The target is a putative bacterial 4-hydroxy-4-methyl-2-oxoglutarate aldolase. The site considered here comprises helices near the two ends of its chain, together with neighbouring loop residues.

Target sequence: MTTTIPPETIAAFHGIATASVADAVEQKGVRGYLTGGIKAMLPGKLVGPAVTVQEVPSPVSEPPTHALRAIDESEPGSVICIAAGGADVAVWGGLMAAGAVTNQIAGAVLDAGVRDVEEIRRDYPELPIYARGAVPATTVGRYRTVSLNEPVEVGGVPVRPGDLIVADSDGVVCVPQELVAEVLALATDIEEREREQTRLIRESGSLQGGLEKYQRI

The binder is a 93-residue helical miniprotein that initially has no reliable placement on the target.

Starting sequence: SERFRRLRRAFEDLRREYESAPDEDIEALADSTYAFNLKFVRFMLPFIRTRGDSEEDRELSAALVELSEEFEELQRAVRRAYQRYVARELASR

Predicted structure:
Amino acid sequence: MTTTIPPETIAAFHGIATASVADAVEQKGVRGYLTGGIKAMLPGKLVGPAVTVQEVPSPVSEPPTHALRAIDESEPGSVICIAAGGADVAVWGGLMAAGAVTNQIAGAVLDAGVRDVEEIRRDYPELPIYARGAVPATTVGRYRTVSLNEPVEVGGVPVRPGDLIVADSDGVVCVPQELVAEVLALATDIEEREREQTRLIRESGSLQGGLEKYQRI
Amino acid sequence: SERFRRLRRAFEDLRREYESAPDEDIEALADSTYAFNLKFVRFMLPFIRTRGDSEEDRELSAALVELSEEFEELQRAVRRAYQRYVARELASR
Repeated sequence: MTTTIPPETIAAFHGIATASVADAVEQKGVRGYLTGGIKAMLPGKLVGPAVTVQEVPSPVSEPPTHALRAIDESEPGSVICIAAGGADVAVWGGLMAAGAVTNQIAGAVLDAGVRDVEEIRRDYPELPIYARGAVPATTVGRYRTVSLNEPVEVGGVPVRPGDLIVADSDGVVCVPQELVAEVLALATDIEEREREQTRLIRESGSLQGGLEKYQRI
Repeated sequence: SERFRRLRRAFEDLRREYESAPDEDIEALADSTYAFNLKFVRFMLPFIRTRGDSEEDRELSAALVELSEEFEELQRAVRRAYQRYVARELASR
């Protein structure tokens, strides 16, 4: 079901722009980029295997048990992905950030809101968090967690446990785990081509001239 | 192992370039940093495709991760230097 992504593969993706990864995933016939306005609320390059949590509407007042377990039980370097259908509630707050840093979680991707943003930025600046926006209201009495490490949908993209998350200031991409090595190679080729295109543009002073020597990206 | 030693030497040369470079050379250093990144990933790709669970593979994996961490630190330092250089150029106008 899930596979372990080698640590050198994680390291390699840290050097590759999320936009190049998105293009590479699309070359494999899969849309990997997340939509719905999921963006860096706490900035930082984020690369790691997905740990998935599903939330659903519920009037029952209870803690977000599966999300708390995801933070406590996941391997160092995991990316916690919370599917909540774009809910206007905070599925992540300052206590979860404290737990995530303590357990060496790489970061979080939230298809909903985040709260305590100023506190997290102050106390845990090393923790990237991607979300739809800041929301002060919690899930208690509004949403509940129902699963840990089952396939979910985040930002309109299927995310399975162990899929690779890659994120930076451009947004978030999910790479299906079976495609990771191939996507890395393709994304690297894309970056090499763009470096050469940039050199040609600078030397010629012509954007169109530089791009005409290589396929448009 | 000899291929890895060459890669590490290339990284050490880049680090020395950063340590000795004046700020006005920062654009060239940023380009050298990007070129090294591509060389590094190109080194890792064949290993990623073929690695198993041998002691040798685990040792190379650990060495690559260590180098990656050192390189990320250098990349951040170069980025900060570039931002300062750009800010000074704008302030001097």

All structures and binding outcomes described here are computed, not measured. Each mutant is made from, and compared with, the best design so far, called the working design.

If p.Ala35Ser, p.Leu45Ala and p.Phe47Met are applied to the binder's second helix, predicted binding goes down. Neither version docks reliably, so contacts cannot explain the decline.

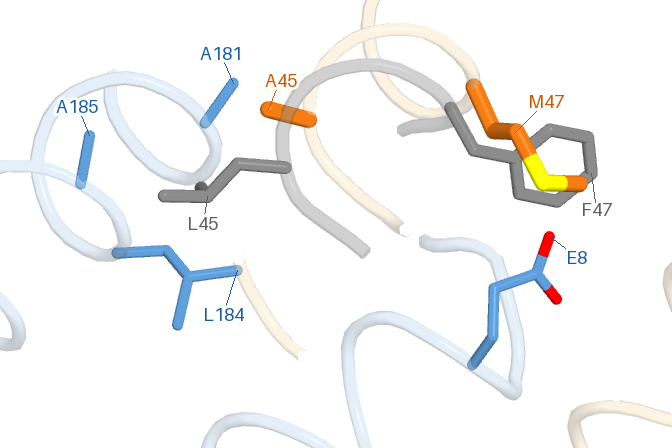
Replacements p.Leu45Ala and p.Phe47Met with target Glu8, Ala181, Leu184 and Ala185; close-ups show old side chains in gray, new ones in orange and target residues in blue. Each close-up shows one of several predicted models, with close polar atoms joined by dashes; the discussion ignores those that don't recur across predictions.

With p.Leu45Phe in the second helix and p.Val65His in the third, predicted affinity falls. Both side chains become larger and aromatic, but the binder's position remains uncertain.

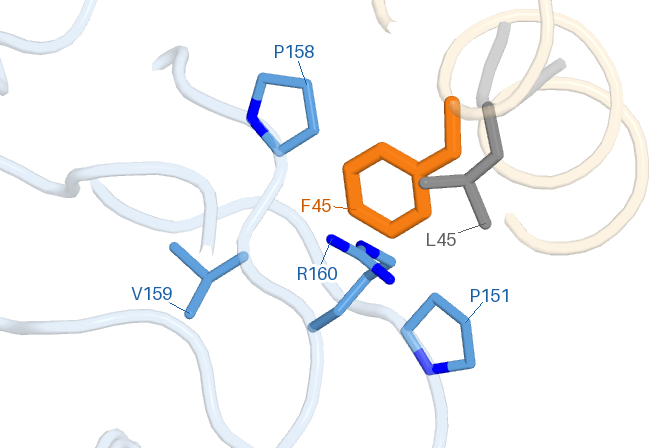
Replacement p.Leu45Phe with target Pro151, Pro158, Val159 and Arg160, the old binder superimposed on the new pose.

After p.Arg51Lys, the binder shows a predicted loss in affinity. This loop residue keeps its positive charge, and there is still no dependable interface to interpret.

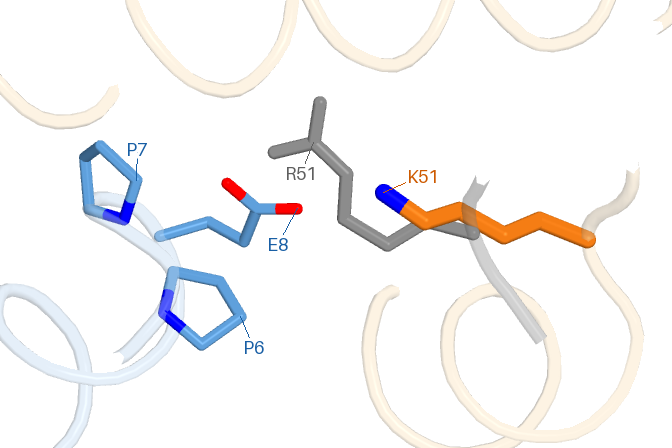
Replacement p.Arg51Lys with target Pro6, Pro7 and Glu8.

The mutant bearing p.Val41Leu far outperforms the working design in the predictions, and takes its place. A well-defined complex appears, with Leu41 of the second helix packed against target Ala12, Ile16 and Thr188. Leucine is one carbon longer than valine and favors helices more strongly. It probably reaches far enough to fill this largely nonpolar patch, where the two ends of the target chain meet.

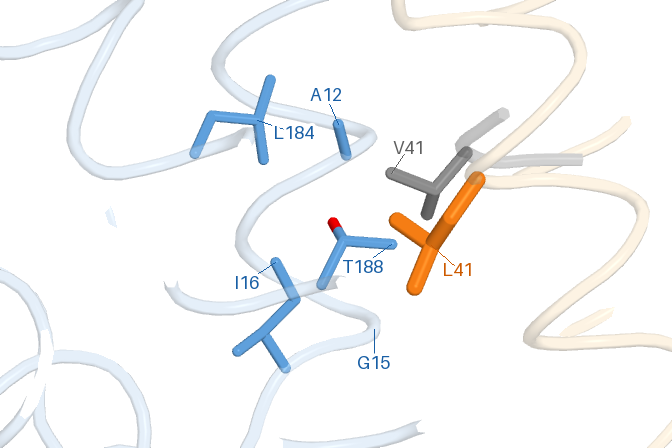
Replacement p.Val41Leu with target Ala12, Gly15, Ile16, Leu184 and Thr188.

Replacement p.Leu45Thr greatly weakens predicted binding. Leu45, one turn from Leu41, rests on target Leu184, Ala185 and Thr188; with threonine, the binder no longer docks reliably. This design seems to depend on the nonpolar surface that the shorter, more polar residue gives up.

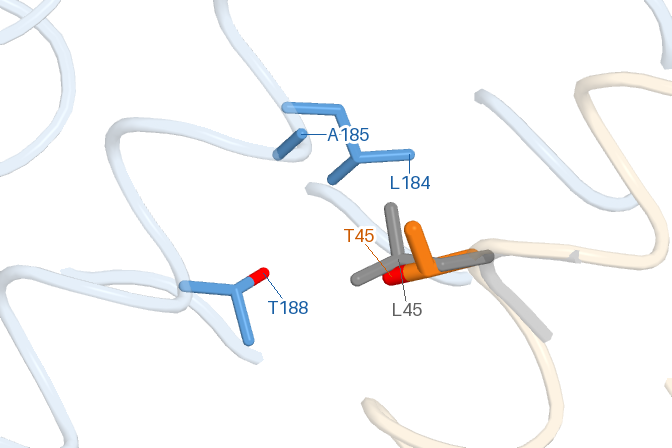
Replacement p.Leu45Thr with target Leu184, Ala185 and Thr188, superimposed on the earlier pose.

If p.Arg42Lys is applied, predicted binding stays about flat, and the working design is kept. Arg42, in the second helix, packs against target Thr188 and forms salt bridges with Asp189 and Glu192. Lysine retains only the Glu192 bridge, which suggests that the other contacts are dispensable.

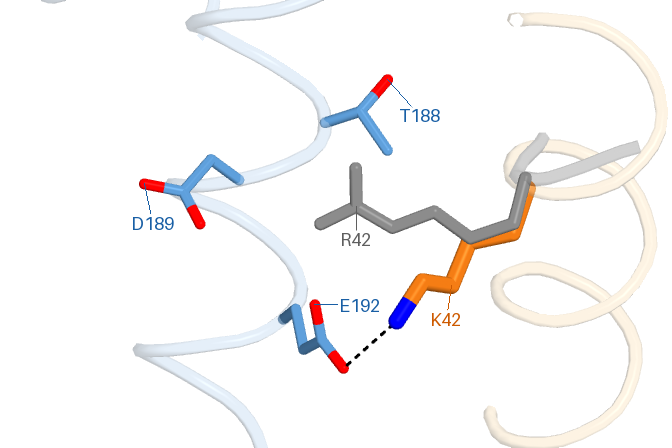
Replacement p.Arg42Lys with target Thr188, Asp189 and Glu192.

With p.Leu41Met, predicted affinity falls sharply. Methionine touches the same target residues as leucine, Ala12, Ile16 and Thr188, so the contacts alone offer no explanation. Its flexible, unbranched chain may fill the space less snugly.

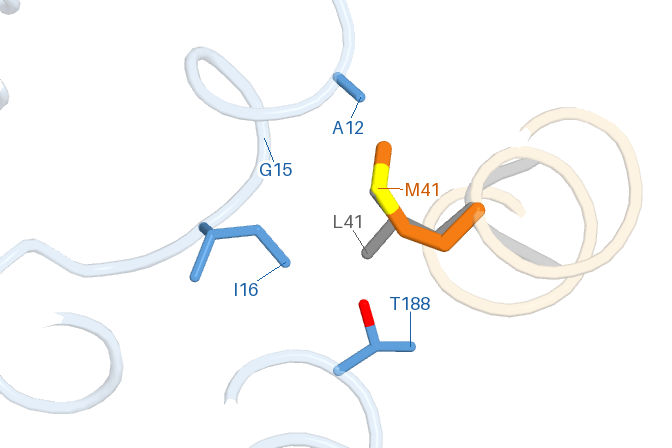
Replacement p.Leu41Met with target Ala12, Gly15, Ile16 and Thr188.

After p.Asp31His, p.Arg42Glu and p.Phe47Ala, all in the second helix, the binder shows a large predicted loss in affinity. Its placement becomes uncertain. In the working design, Asp31 pairs with target Arg195, Arg42 with the target's acidic residues, and Phe47 lies against target Glu8. Glu42 would face like charges, although any of the three replacements could contribute.

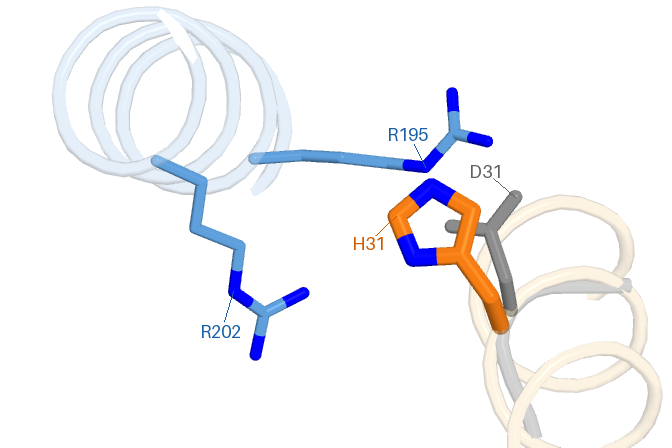
Replacement p.Asp31His with target Arg195 and Arg202, superimposed on the earlier pose.

The mutant bearing p.Arg51Gln underperforms the working design in the predictions. Arg51 packs against target Glu8 and forms a salt bridge with it, whereas glutamine makes only a hydrogen bond. New contacts between binder Ser68 and target Ala11 do not compensate. Since lysine also fared worse in the starting design, arginine's reach and shape may matter alongside its charge.

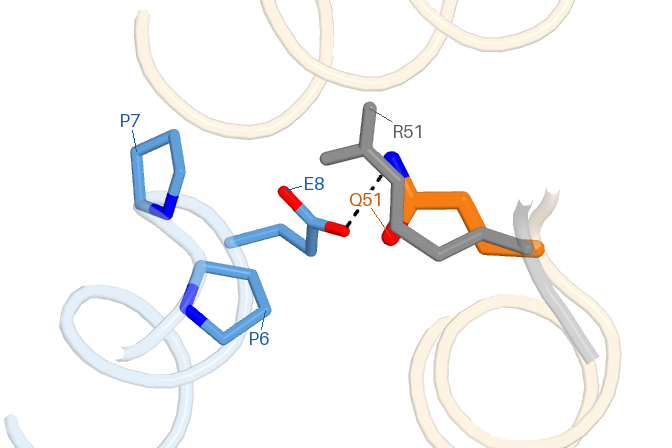
Replacement p.Arg51Gln with target Pro6, Pro7 and Glu8.

Together, p.Arg42Met, p.Ser61Met and p.Leu64Ala greatly weaken predicted binding. No reliable complex remains. Methionine cannot make the salt bridges of Arg42, and the other replacements remove two third-helix contacts with target Glu8: the hydrogen bond from Ser61 and the packing of Leu64. Their separate costs are unknown.

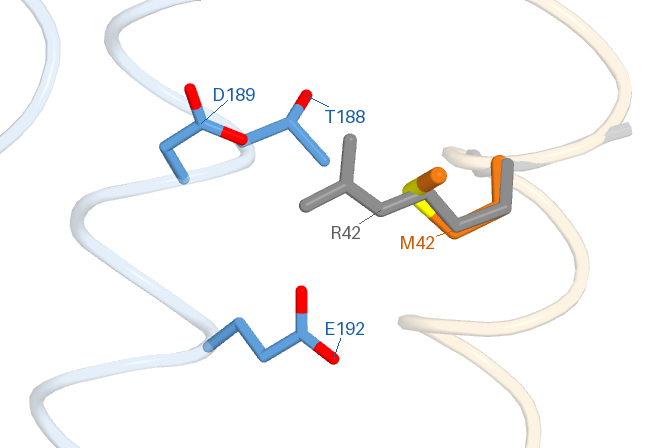
Replacement p.Arg42Met with target Thr188, Asp189 and Glu192, superimposed on the earlier pose.

If p.Leu41Gln, p.Phe47Leu and p.Ile48Val are applied, predicted binding goes down steeply. The binder has no settled position. Glutamine would bring a polar amide into the patch occupied by Leu41, a plausible penalty. However, the mutant also shrinks Phe47, which contacts target Glu8, and Ile48, which contacts Glu8 and Thr9.

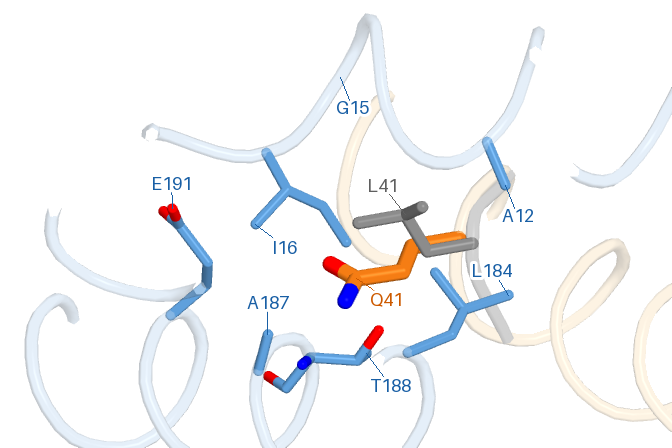
Replacement p.Leu41Gln with target Ala12, Gly15, Ile16, Leu184, Ala187, Thr188 and Glu191, superimposed on the earlier pose.

With p.Leu38Lys, p.Phe47Gln and p.Glu72Asp, predicted affinity falls markedly. Docking is again unreliable. Leu38, in the second helix, lies across target Glu191, Glu192 and Arg195, whose side chains offer nonpolar stems despite their charged tips. Lysine may cover these less well, but the mutant also loses the Phe47 ring and shortens Glu72, a third-helix residue hydrogen-bonded to target His14.

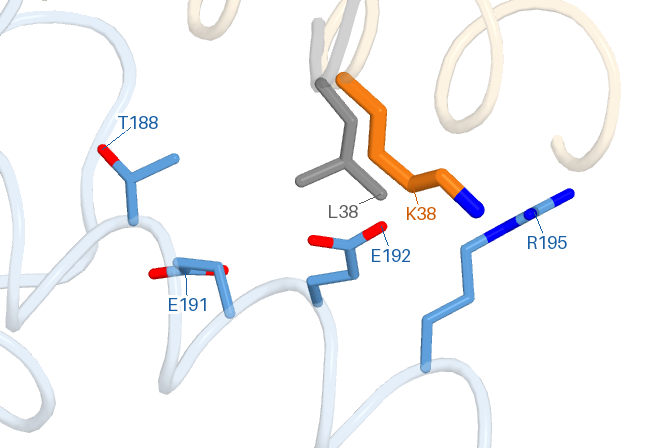
Replacement p.Leu38Lys with target Thr188, Glu191, Glu192 and Arg195, superimposed on the earlier pose.

After p.Ala35Val, p.Leu38Phe and p.Arg51Gly, the binder shows a large predicted loss in affinity. The modelled complex is too uncertain to read. Ala35 only grazes target Arg195, and bulkier residues at binder positions 35 and 38 might crowd that area. Glycine also removes the salt bridge from Arg51 to target Glu8.

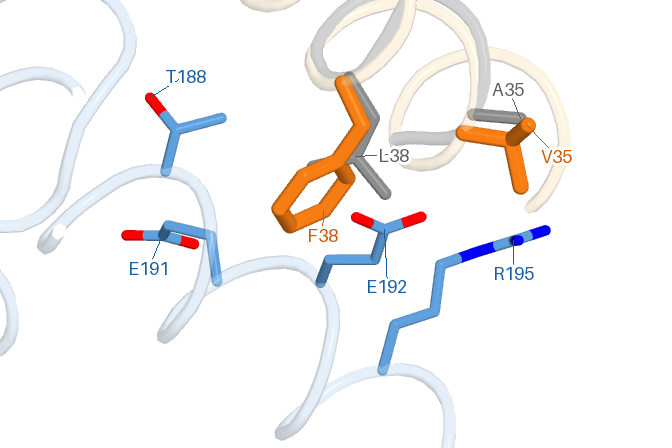
Replacements p.Leu38Phe and p.Ala35Val with target Thr188, Glu191, Glu192 and Arg195, superimposed on the earlier pose.

The mutant bearing p.Leu38Ile and p.Leu41Val falls far short of the working design in the predictions. It still docks, but Val41 contacts target Leu184 and Thr188 and misses Ala12 and Ile16. Ile38 keeps target Glu192 and gains Thr188, leaving Glu191 and Arg195. The result fits the earlier advantage of leucine over valine at position 41, though Ile38 may share the responsibility.

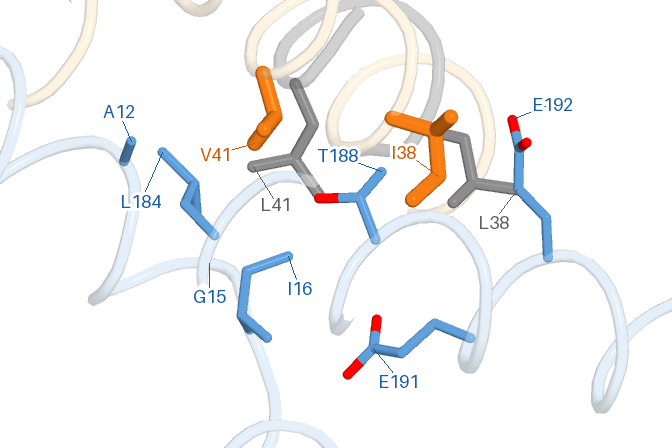
Replacements p.Leu41Val and p.Leu38Ile with target Ala12, Gly15, Ile16, Leu184, Thr188, Glu191 and Glu192.

Together, p.Ala35Asp and p.Arg49Leu improve predicted binding, and both are carried forward. Asp35 turns a marginal contact with target Arg195 into a salt bridge. Leu49, further along the helix, brushes target Ala181, where arginine had no steady partner. Binder Asp31 gains a backbone hydrogen bond to target Arg195 and a salt bridge with Arg202, while binder Tyr34 loses a hydrogen bond to the backbone of target Glu191. Better charge pairing is a plausible cause, but neither replacement is tested alone.

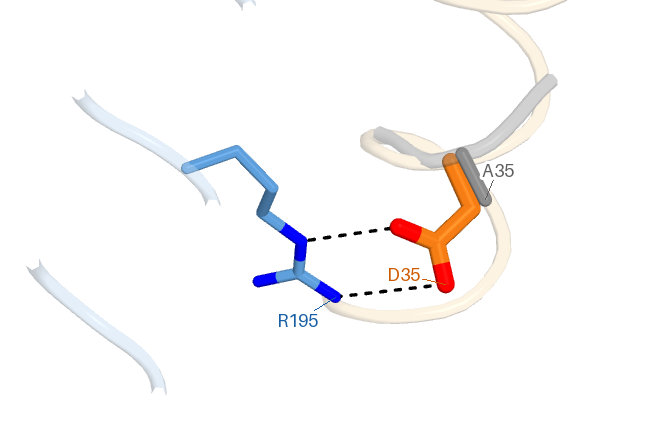
Replacement p.Ala35Asp with target Arg195.

If p.Tyr34Gln, p.Leu45Thr and p.Glu72Arg are applied, predicted binding goes up, and this mutant becomes the working design. Gln34 hydrogen-bonds to target Arg195, against which tyrosine had packed. Thr45 gives up target Ala185, keeps Leu184, and both packs against and hydrogen-bonds to Thr188. Arg72 rests on target His14 without glutamate's hydrogen bond. Nearby packing also shifts, with target Glu191 passing from binder Leu38 to Leu41.

The same p.Leu45Thr was very costly on its own in an earlier design. The replacements around it may now hold the helix where the hydroxyl finds a partner, or may simply outweigh its cost.

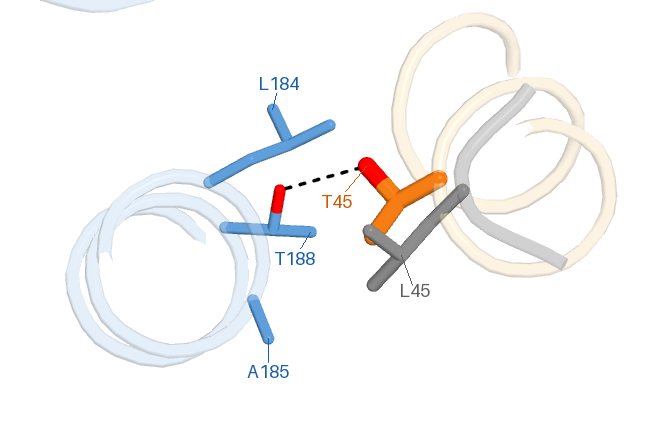
Replacement p.Leu45Thr with target Leu184, Ala185 and Thr188.

With p.Gln34Met and p.Asn37Pro, predicted affinity falls sharply. Met34 has no steady contact in place of the hydrogen bond to target Arg195. Asn37 packs against target Gly15 and hydrogen-bonds to its backbone, whereas proline hardly reaches it. Binder Asp31 also loses its links to target Arg195 and Arg202. Proline lacks a backbone amide hydrogen and may distort the helix, although its effect cannot be separated from that of methionine.

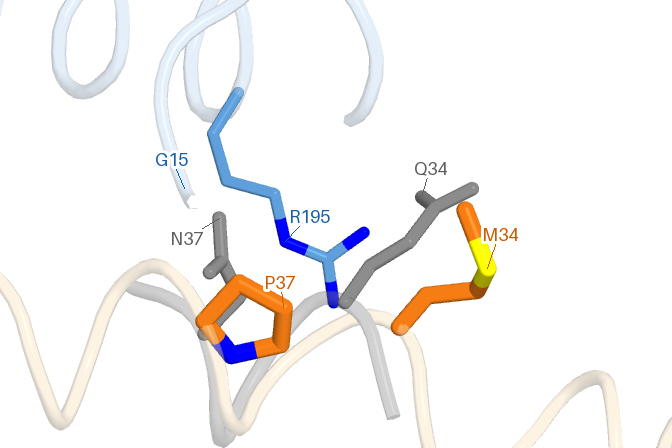
Replacements p.Asn37Pro and p.Gln34Met with target Gly15 and Arg195.

The best design overall therefore carries p.Tyr34Gln, p.Ala35Asp, p.Val41Leu, p.Leu45Thr, p.Arg49Leu and p.Glu72Arg. It has a well-defined modelled interface and is predicted to bind far better than the starting design.

Final sequence: SERFRRLRRAFEDLRREYESAPDEDIEALADSTQDFNLKFLRFMTPFILTRGDSEEDRELSAALVELSEEFRELQRAVRRAYQRYVARELASR

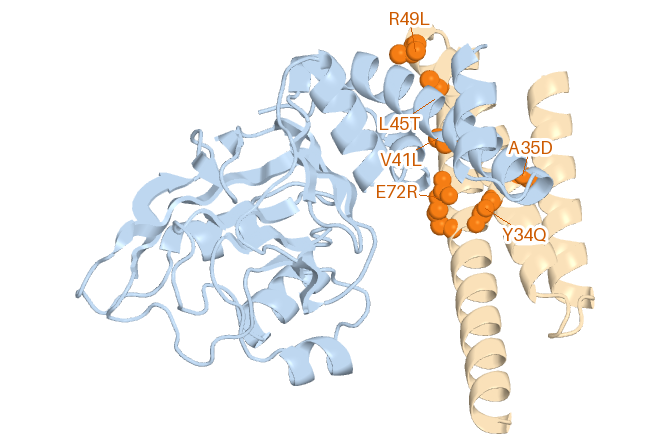
The final complex, with the target in pale blue, the binder in pale orange and side chains that differ from the start as orange spheres.

For this target, the predictions favor a helix with a nonpolar core of contacts flanked by matched charges. The clearest preference is for leucine at binder position 41, against target Ala12 and Ile16, supported by packing from Leu38, Met44 and Ile48. Position 45 lies over target Leu184 and Thr188 and takes leucine, or threonine in suitable surroundings.

Around this core, the favored design presents Asp31, Gln34 and Asp35 to target Arg195 and Arg202, and Asn37 to the backbone of target Gly15. Arginine or lysine at position 42 meets target Glu192, while Arg51 and Ser61 engage target Glu8.

The predictions argue against valine or methionine at position 41 and against replacing Arg51. With less certainty, because these were tested only in combination, they also disfavor replacing Leu38, making position 41 polar, removing the positive charge at 42 and putting proline in the binding helix.